Mutating a minibinder against a plant ENTH domain protein

The target is an ENTH domain-containing protein from Pentapetalae, with the sequence: MGRLWKRASGALKDRNSILAASLARKTAHRHPEVELSVIKATSHDDTKVDYDAARVVFRLICTSPVCFRAFLWALSHRMERTCSWAVALKGVILMHGALGCDSKAVRTIGRLPFDLSSFSDGHGNPKKRWGFNDFVRAYYAFVDQKSALMLITL

The starting design is an 87-residue minibinder: MKKDEKAFKKIMLDALEWMREDFDSDISKNPDNDKAKKLLKPIDKAFYIAQKFYDKADDDDDDDDDVDDDIIEIIEEFLKELKKLKK

Here is the predicted structure of the unmutated complex.
């Protein structure tokens, strides 16, 4: 299975996720604007991080506890379903940046609401994927520890 | 393959730079934080190696297989130090 097939599959998954988010009912934990920005910021595109989408996420969550809760749900939902190292790594990057928001809601989450400690990207050569999987797991553990430490230093 | 590795290295460089900046800030706020200082060294090494990978990619289209083993070793060291923080 080649790189073009992997890229096409990822783009299709992103389009399906965008459609589902666009059709989702707005609730206390679901906010379509936040969900769409999370999907864009954690796309399957393994050539770049969409920092414009990330900035939209940060703007929304730093000023709104409602948007922050929606962000946690959207990111958790996406992280728990992904098998893509690009999506997982970008998700950890996005979560790490979110911890930089100067708000009580952010400082008090404690542990991360998703678990990537056993993350595995099952595509491609297992030997080469070893480094990707381990880095995602290590970075997740770092951000999870940082979030926990922020709570105890209030 | 090679494109996947270049993309991973670039995204990894961004993440390592963020972790380094975060630890620098934590150390400035708590200069006696020995746990943060122990984690900074592996992150600094990983950033240095990732930057060398990135600089080589500008000059060279082909693989650099020798550097992949160094990155894996540093990731293992980073994981080992993180496990000590969790207890």
């Amino acid at each position: 299975m080649g790189r073009l097939w992997k890229r096409a599959s990822g783009a299709l998954k992103d389009r399906n996720s965008i459609l589902a988010a666009s059709l989702a009912r707005k609730t206390a934990h679901r906010h379509p604007e936040v969900e769409l920005s999370v999907i864009k910021a954690t796309s399957h595109d393994d050539t770049k991080v969409d920092y414009d989408a990330a900035r939209v996420v940060f703007r929304l969550i730093c000023t709104s506890p409602v948007c922050f809760r929606a962000f946690l749900w959207a990111l958790s939902h996406r992280m728990e379903r992904t098998c893509s190292w690009a999506v997982a790594l970008k998700g950890v990057i996005l979560m790490h940046g979110a911890l930089g928001c100067d708000s009580k809601a952010v400082r008090t989450i404690g542990r991360l609401p998703f678990d990537l400690s056993s993350f595995s990207d099952g595509h491609g050569n297992p030997k080469k994927r070893w480094g990707f999987n381990d880095f995602v797991r290590a970075y997740y553990a770092f951000v999870d520890q940082k979030s926990a430490l922020m709570l105890i230093t209030l | 393959m090679k494109k996947d590795e270049k993309a991973f290295k670039k995204i990894m460089l961004d993440a390592l730079e963020w972790m380094r900046e975060d630890f620098d800030s934590d150390i400035s706020k708590n200069p006696d934080n020995d746990k943060a200082k122990k984690l900074l060294k592996p992150i600094d090494k990983a950033f240095y190696i990732a930057q060398k990978f990135y600089d080589k990619a500008d000059d060279d289209d082909d693989d650099d297989d020798d550097v992949d083993d160094d990155i894996i070793e540093i990731i293992e060291e980073f994981l080992k130090e993180l496990k000590k923080l969790k207890k």

All the structures and binding changes below are computational predictions, not experimental observations.

The first variant combines Lys3Arg, Ala7Leu, Met19Phe and Asp22Glu, and it ranks worse than the starting design, which remains the current lead. It cannot be placed reliably on the target. Originally, binder Met19 lies against target His96, Tyr139 and Phe142, while binder Asp22 hydrogen bonds to His96 and forms a salt bridge with Lys146. A rigid ring and a longer acid might upset that arrangement, though no mutation is isolated.

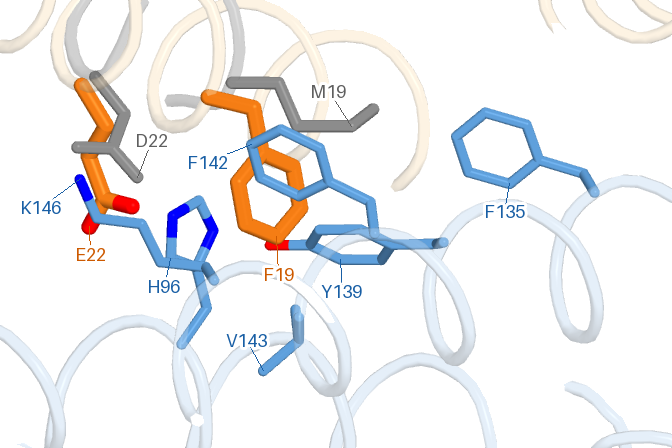
Met19Phe and Asp22Glu overlaid on the earlier pose near target His96, Tyr139, Phe142 and Lys146, with old side chains gray, new ones orange and target residues blue. The close-ups each come from a single predicted structure, whose polar contacts are dashed; the discussion ignores those that don't recur across predictions.

Lys2Asp with Asp14Ile is expected to enhance affinity, and this variant becomes the current lead. Position 14, on the binder's first helix, trades a hydrogen bond to target Tyr51 for packing against target Val49 and Ile93. These nonpolar neighbors plausibly suit isoleucine better than a carboxylate, which is costly to bury. Loop position 2 has no lasting contact either way, so Ile14 is the likelier contributor.

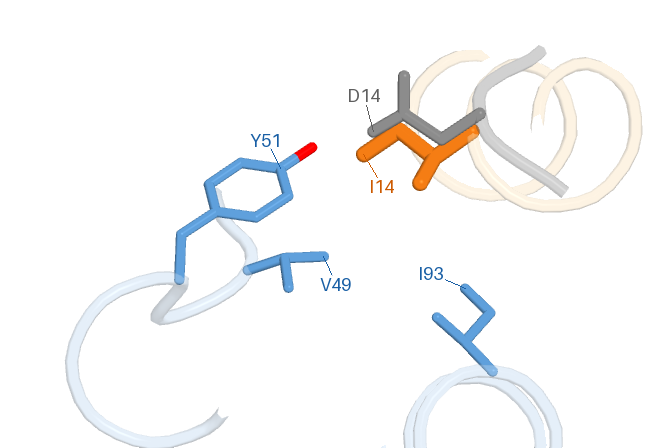
Asp14Ile with target Val49, Tyr51 and Ile93.

With Asp26Glu and Asp65Met, predicted affinity is essentially unchanged, and neither is kept. The binder's aspartates formed salt bridges with target Lys146 and Lys128, respectively, and their replacements make no steady contact. Those ion pairs seem dispensable, perhaps because water competes for the charges.

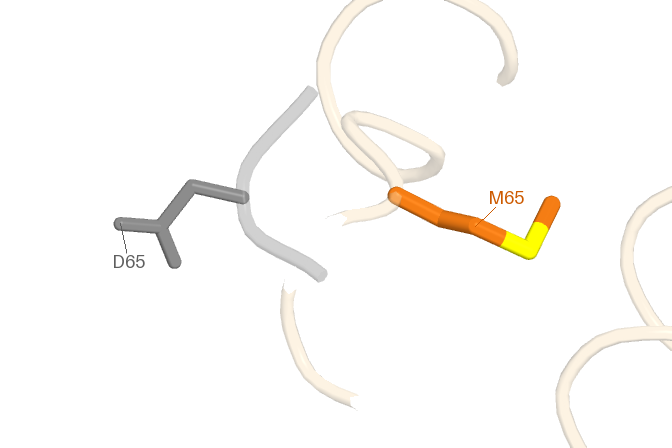
Asp65Met, with the old binder superposed on the new pose and no target residue near enough to draw.

Lys10Glu on its own ranks about level with the current lead and is set aside. Although it sits on the first helix, neither side chain engages the target consistently, which probably explains why reversing the charge matters so little.

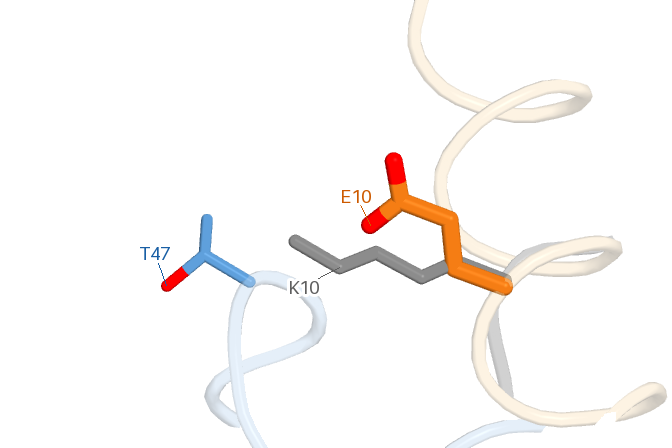
Lys10Glu with target Thr47.

Next, Met12Glu, Ala15Val, Ile72Leu and Lys83Ile together are expected to reduce affinity. Binder positions 72 and 83 stay out of contact. Glu12 still meets target Phe135, and Val15 keeps alanine's partners, target Ile93, Phe135 and Tyr139. However, the binder shifts, and its Ala7 loses target Asp46 and Trp85. A charge against an aromatic ring, or a branched side chain where only a methyl sat, could be responsible.

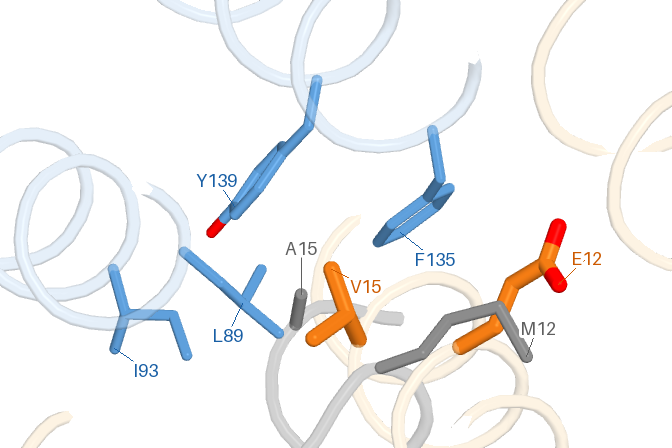
Ala15Val and Met12Glu with target Leu89, Ile93, Phe135 and Tyr139.

Ile72Met alone leaves predicted affinity about where it was, so the current lead stands. From the binder's third helix, methionine reaches target Trp130, whereas isoleucine had no steady partner. The added contact apparently counts for little.

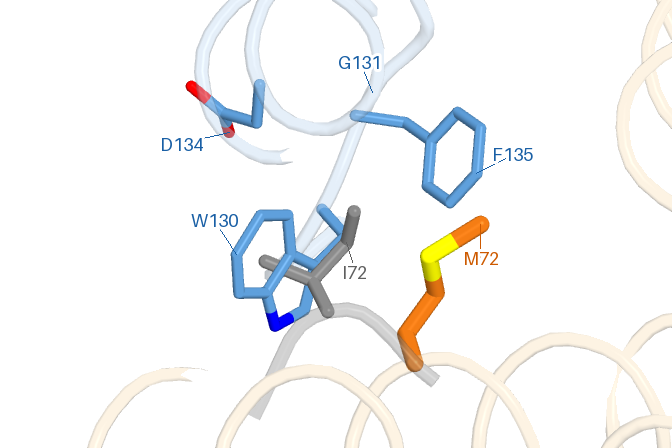
Ile72Met with target Trp130, Gly131, Asp134 and Phe135.

The pair Ala7Asn and Ala15Tyr ranks far worse, with no dependable binding pose. In the current lead, binder Ala7 rests on target Asp46 and Trp85, and binder Ala15 nestles against target Ile93, Phe135 and Tyr139. There may simply be no room for tyrosine there, although the polar asparagine could contribute too.

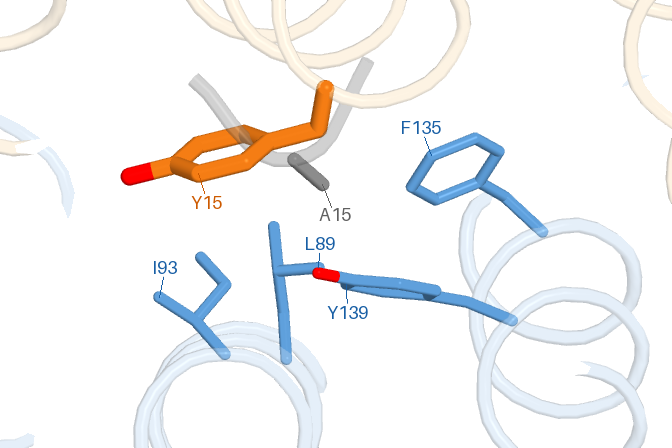
Ala15Tyr with target Leu89, Ile93, Phe135 and Tyr139.

Predicted affinity decreases with Phe8Leu and Leu82Met. Binder Phe8 spans a hydrophobic cluster of target Trp85, Leu89, Phe132 and Phe135, and leucine lets go of Leu89 and Phe135. Binder Met82 keeps target Phe142 while exchanging Gln145 for Ala141. The thinner packing at position 8 is the more persuasive explanation, since a broad ring covers surface that leucine cannot.

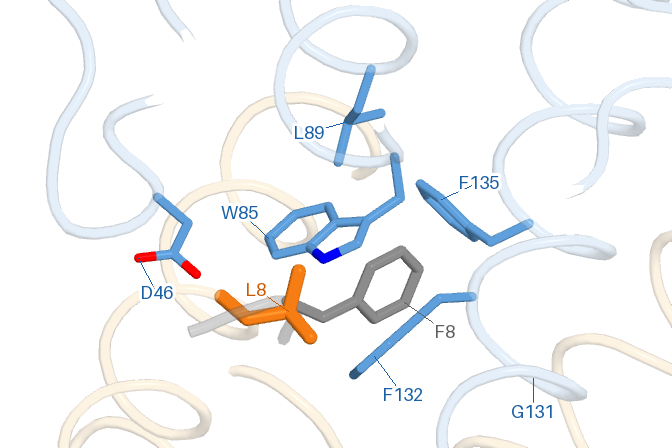
Phe8Leu with target Trp85, Leu89, Phe132 and Phe135.

A variant carrying Lys10Tyr, Met12Phe, Ala15Tyr and Leu82Tyr is expected to hurt binding badly, and its placement is uncertain. Binder positions 12 and 15 previously shared target Phe135, while Leu82 lay against target Phe142 and Gln145. Rings at all these sites could hold the surfaces apart. Tyr15 is again suspect, though again it has company.

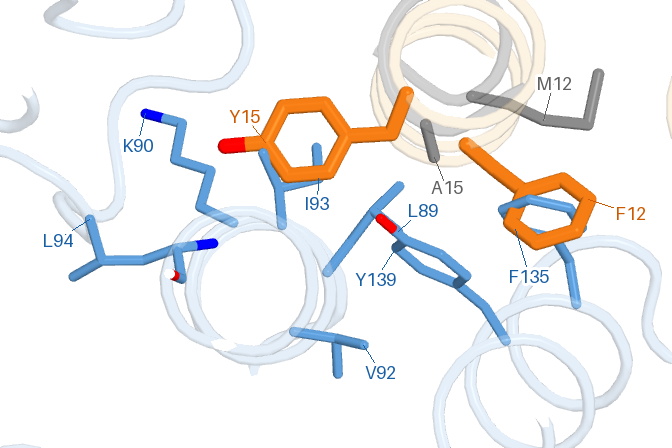
Ala15Tyr and Met12Phe overlaid on the earlier pose, with target Leu89, Ile93, Phe135 and Tyr139.

Ala7Leu, Gln51Lys and Ile72Met together rank better, and all three pass into the current lead. Binder Leu7 retains target Asp46 and Trp85 and extends to loop residues Thr47 and Lys48, while binder Asp2 gains a salt bridge with target Arg3. Binder Met72 touches target Gly131, and binder position 51, on the second helix, remains out of contact. Since Ile72Met alone made little difference, leucine filling space beside the target loop is the best guess. It also suggests that Leu7 was not the first variant's problem.

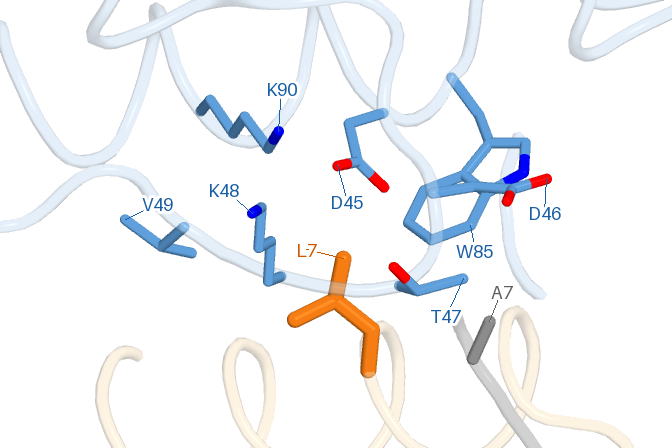
Ala7Leu with target Asp46, Thr47, Lys48 and Trp85.

For Asp2Glu, Met12Trp and Ala15Leu, predicted affinity decreases sharply and no reliable complex emerges. Binder Asp2 had been paired with target Arg3, but glutamate preserves the charge. The more drastic change is the bulk added at binder positions 12 and 15, both facing target Phe135, and crowding there seems likely.

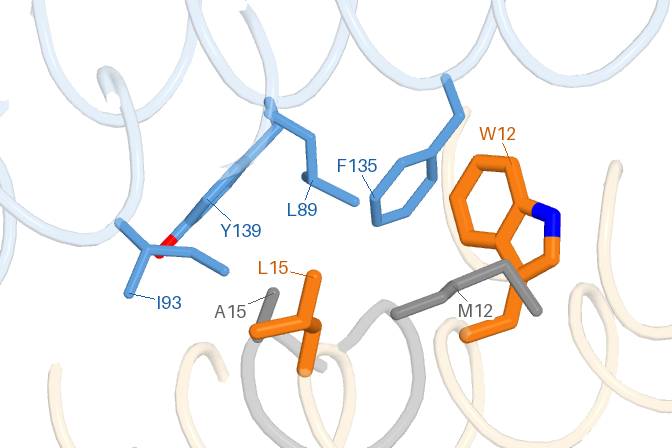
Ala15Leu and Met12Trp with target Leu89, Ile93, Phe135 and Tyr139.

Leu16Trp with Ile75His is expected to make little difference, and the current lead is retained. Binder position 16 only grazes target Phe135 with either side chain, and His75 gives up isoleucine's packing on that ring. The binder shifts, bringing its Asp2 and Asp4 into salt bridges with target Lys128, so gains and losses may cancel.

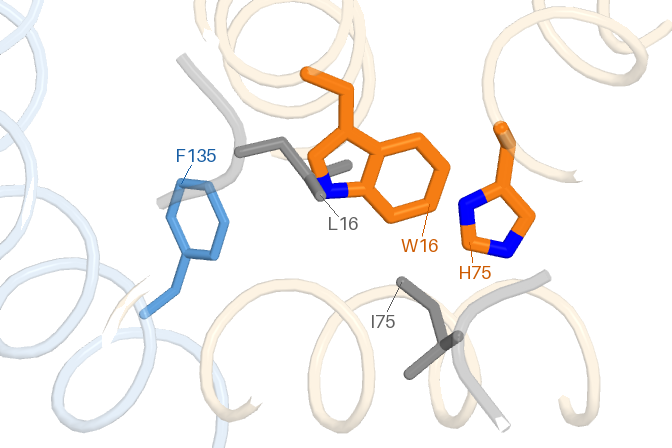
Ile75His and Leu16Trp near target Phe135, with the old binder superposed on the new pose.

The combination of Phe8Ser, Ile14Phe and Met19His ranks far worse and yields no trustworthy pose. Serine removes the binder's ring from the cluster around target Trp85, phenylalanine enlarges the residue facing target Ile93, and histidine brings polarity to target Phe135, Tyr139 and Phe142. Any of these could disrupt the first helix's hydrophobic face.

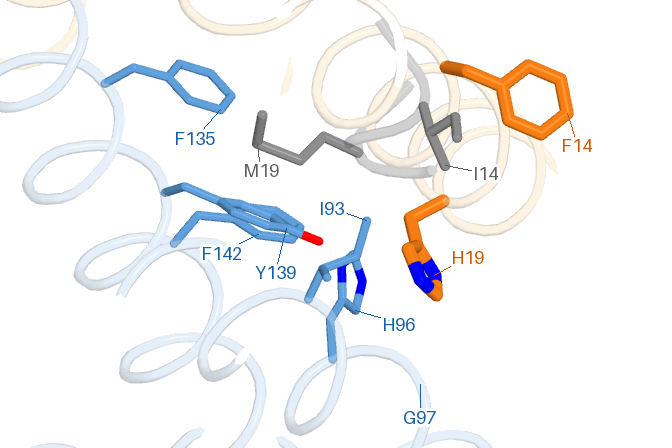
Met19His and Ile14Phe overlaid on the earlier pose, with target Ile93, His96, Phe135, Tyr139 and Phe142.

Phe8Tyr, Ile11Met, Ala15Tyr and Leu79Trp are jointly expected to reduce affinity greatly, and the binder's position is unresolved. Binder Ile11 had packed against target Val49, Leu89 and Ile93, and binder Leu79 against target Ala138. Tyr15 could suffice as an explanation, but a hydroxyl in the nonpolar site at position 8, or a bulky indole at 79, may add to the damage.

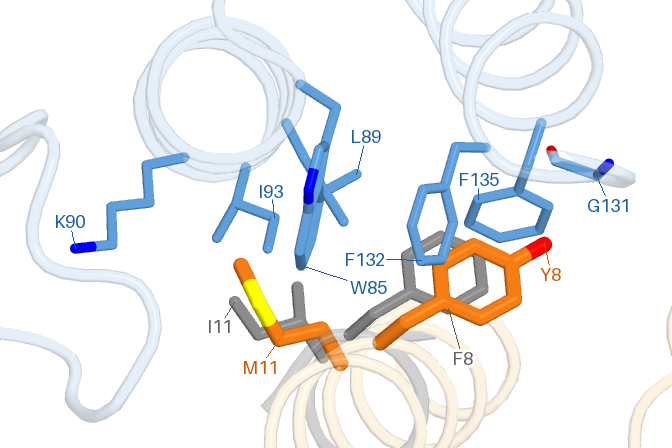
Phe8Tyr and Ile11Met with target Trp85, Leu89, Ile93, Phe132 and Phe135.

Introducing Ile11Leu, Ile14Val, Phe23Asp and Lys86Ile is expected to hurt. The pose moves, and binder Leu11 loses target Val49, although binder Val14 still reaches target Ile93. Binder Ile86 removes a positive charge near target Arg111 but only brushes Ala141 and Gln145. Binder Asp23 abandons target Phe142, and replacing that aromatic contact with a charge is a plausible cause.

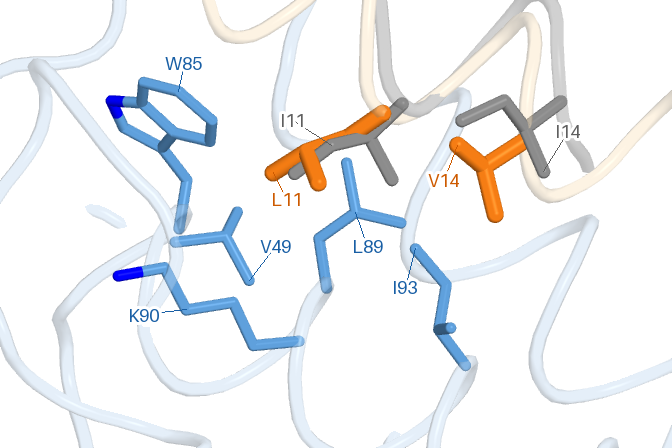
Ile11Leu and Ile14Val with target Val49, Leu89 and Ile93.

Phe8Ile plus Leu16Ala ranks worse than the current lead. Binder position 16 remains marginal to the interface, but Ile8 touches only target Asp46 and Trp85, losing Leu89, Gly131, Phe132 and Phe135. The binder shifts, and its Leu7 leaves Trp85. As with leucine, an aliphatic side chain seems a poor substitute for the ring.

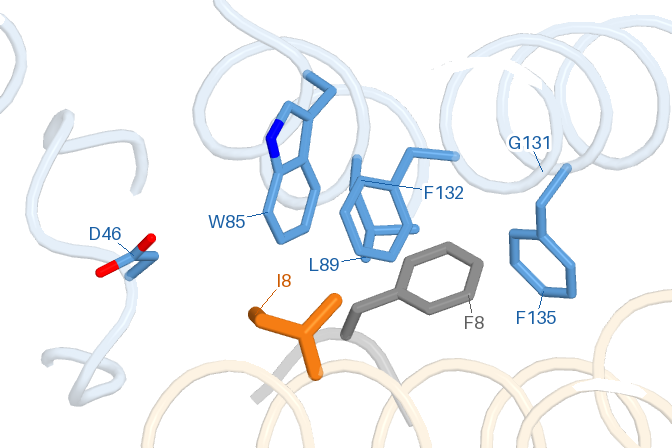
Phe8Ile with target Asp46, Trp85, Leu89, Phe132 and Phe135.

Predicted affinity increases with Leu79Val alone, which joins the current lead. Leucine on the binder's third helix packed against target Ala138, whereas valine has no steady partner, so local contacts do not explain the gain. The smaller residue may let the binder settle differently: in the shifted pose, binder Asp2 pairs with target Lys128, and binder Asp26 with target Lys146, though some packing is lost elsewhere.

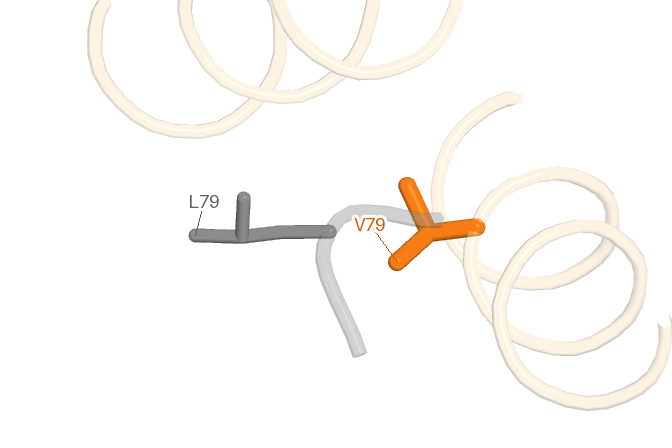
Leu79Val, with the old binder superposed on the new pose and no target residue near enough to draw.

Ile11Leu, Met12Ala, Trp18Phe and Lys86Leu as a set are expected to help, and all are kept. Binder Leu11 holds target Val49, Leu89 and Ile93 and adds Lys90. The smaller Ala12 still touches target Phe135, and Phe18 preserves tryptophan's contacts with target Ile93, His96 and Gly97. Binder Leu86 packs on target Ala141, Phe142 and Gln145, where lysine had no steady contact. Closer seating and this added hydrophobic patch may both contribute. Leu11 also appeared in a variant that ranked worse, so its own effect is unclear.

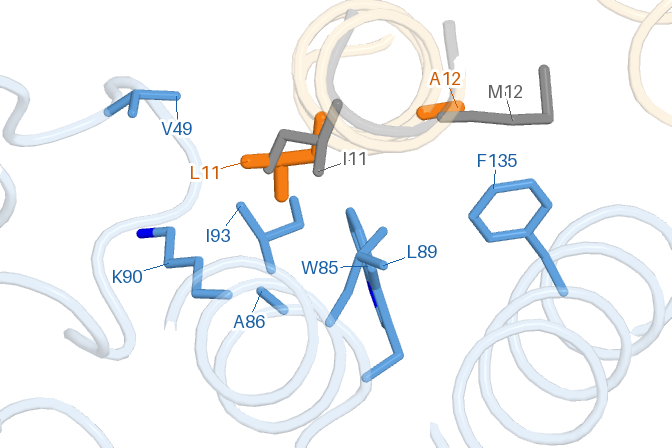
Ile11Leu and Met12Ala with target Val49, Leu89, Lys90, Ile93 and Phe135.

That variant is the best overall, ranking far better than the starting design, with a confidently modelled interface. It carries Lys2Asp, Ala7Leu, Ile11Leu, Met12Ala, Asp14Ile, Trp18Phe, Gln51Lys, Ile72Met, Leu79Val and Lys86Leu.

Its sequence is: MDKDEKLFKKLALIALEFMREDFDSDISKNPDNDKAKKLLKPIDKAFYIAKKFYDKADDDDDDDDDVDDDIMEIIEEFVKELKKLLK

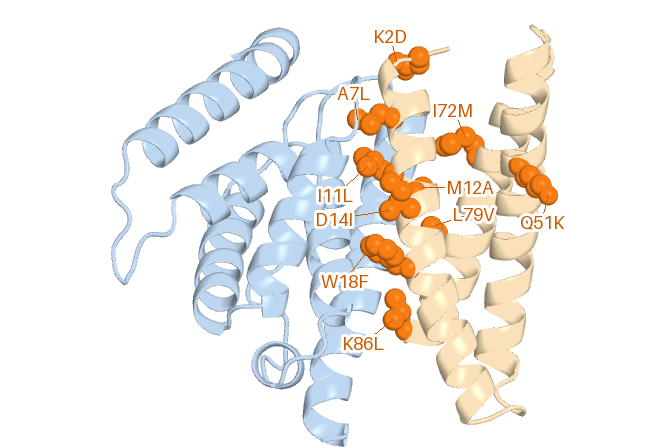
The final complex, with the target pale blue, the binder pale orange and side chains that differ from the start as orange spheres.

For this target, the predictions favor a closely fitted hydrophobic face on the binder's first helix. That means phenylalanine at position 8 for target Trp85, Leu89, Phe132 and Phe135, and aliphatic residues at 7, 11 and 14 along the target's Asp46 to Tyr51 stretch and nearby Trp85 and Ile93. Alanine suits 15 and is sufficient at 12, both against target Phe135. Further along, the favored design has an aromatic at 18, and Met19, Asp22 and Phe23 around target His96, Tyr139, Phe142 and Lys146, with the aspartate providing a hydrogen bond and a salt bridge. On the third helix, the predictions favor valine at 79, with leucines at 82 and 86 covering target Phe142.

They argue against enlarging Ala15, replacing Phe8, adding a large ring at 12, or putting polar groups at 12, 19 or 23, although all of those changes were tried only in combinations. Reversing the charge at binder position 10, or giving up the salt bridges at 26 and 65, is expected to matter little.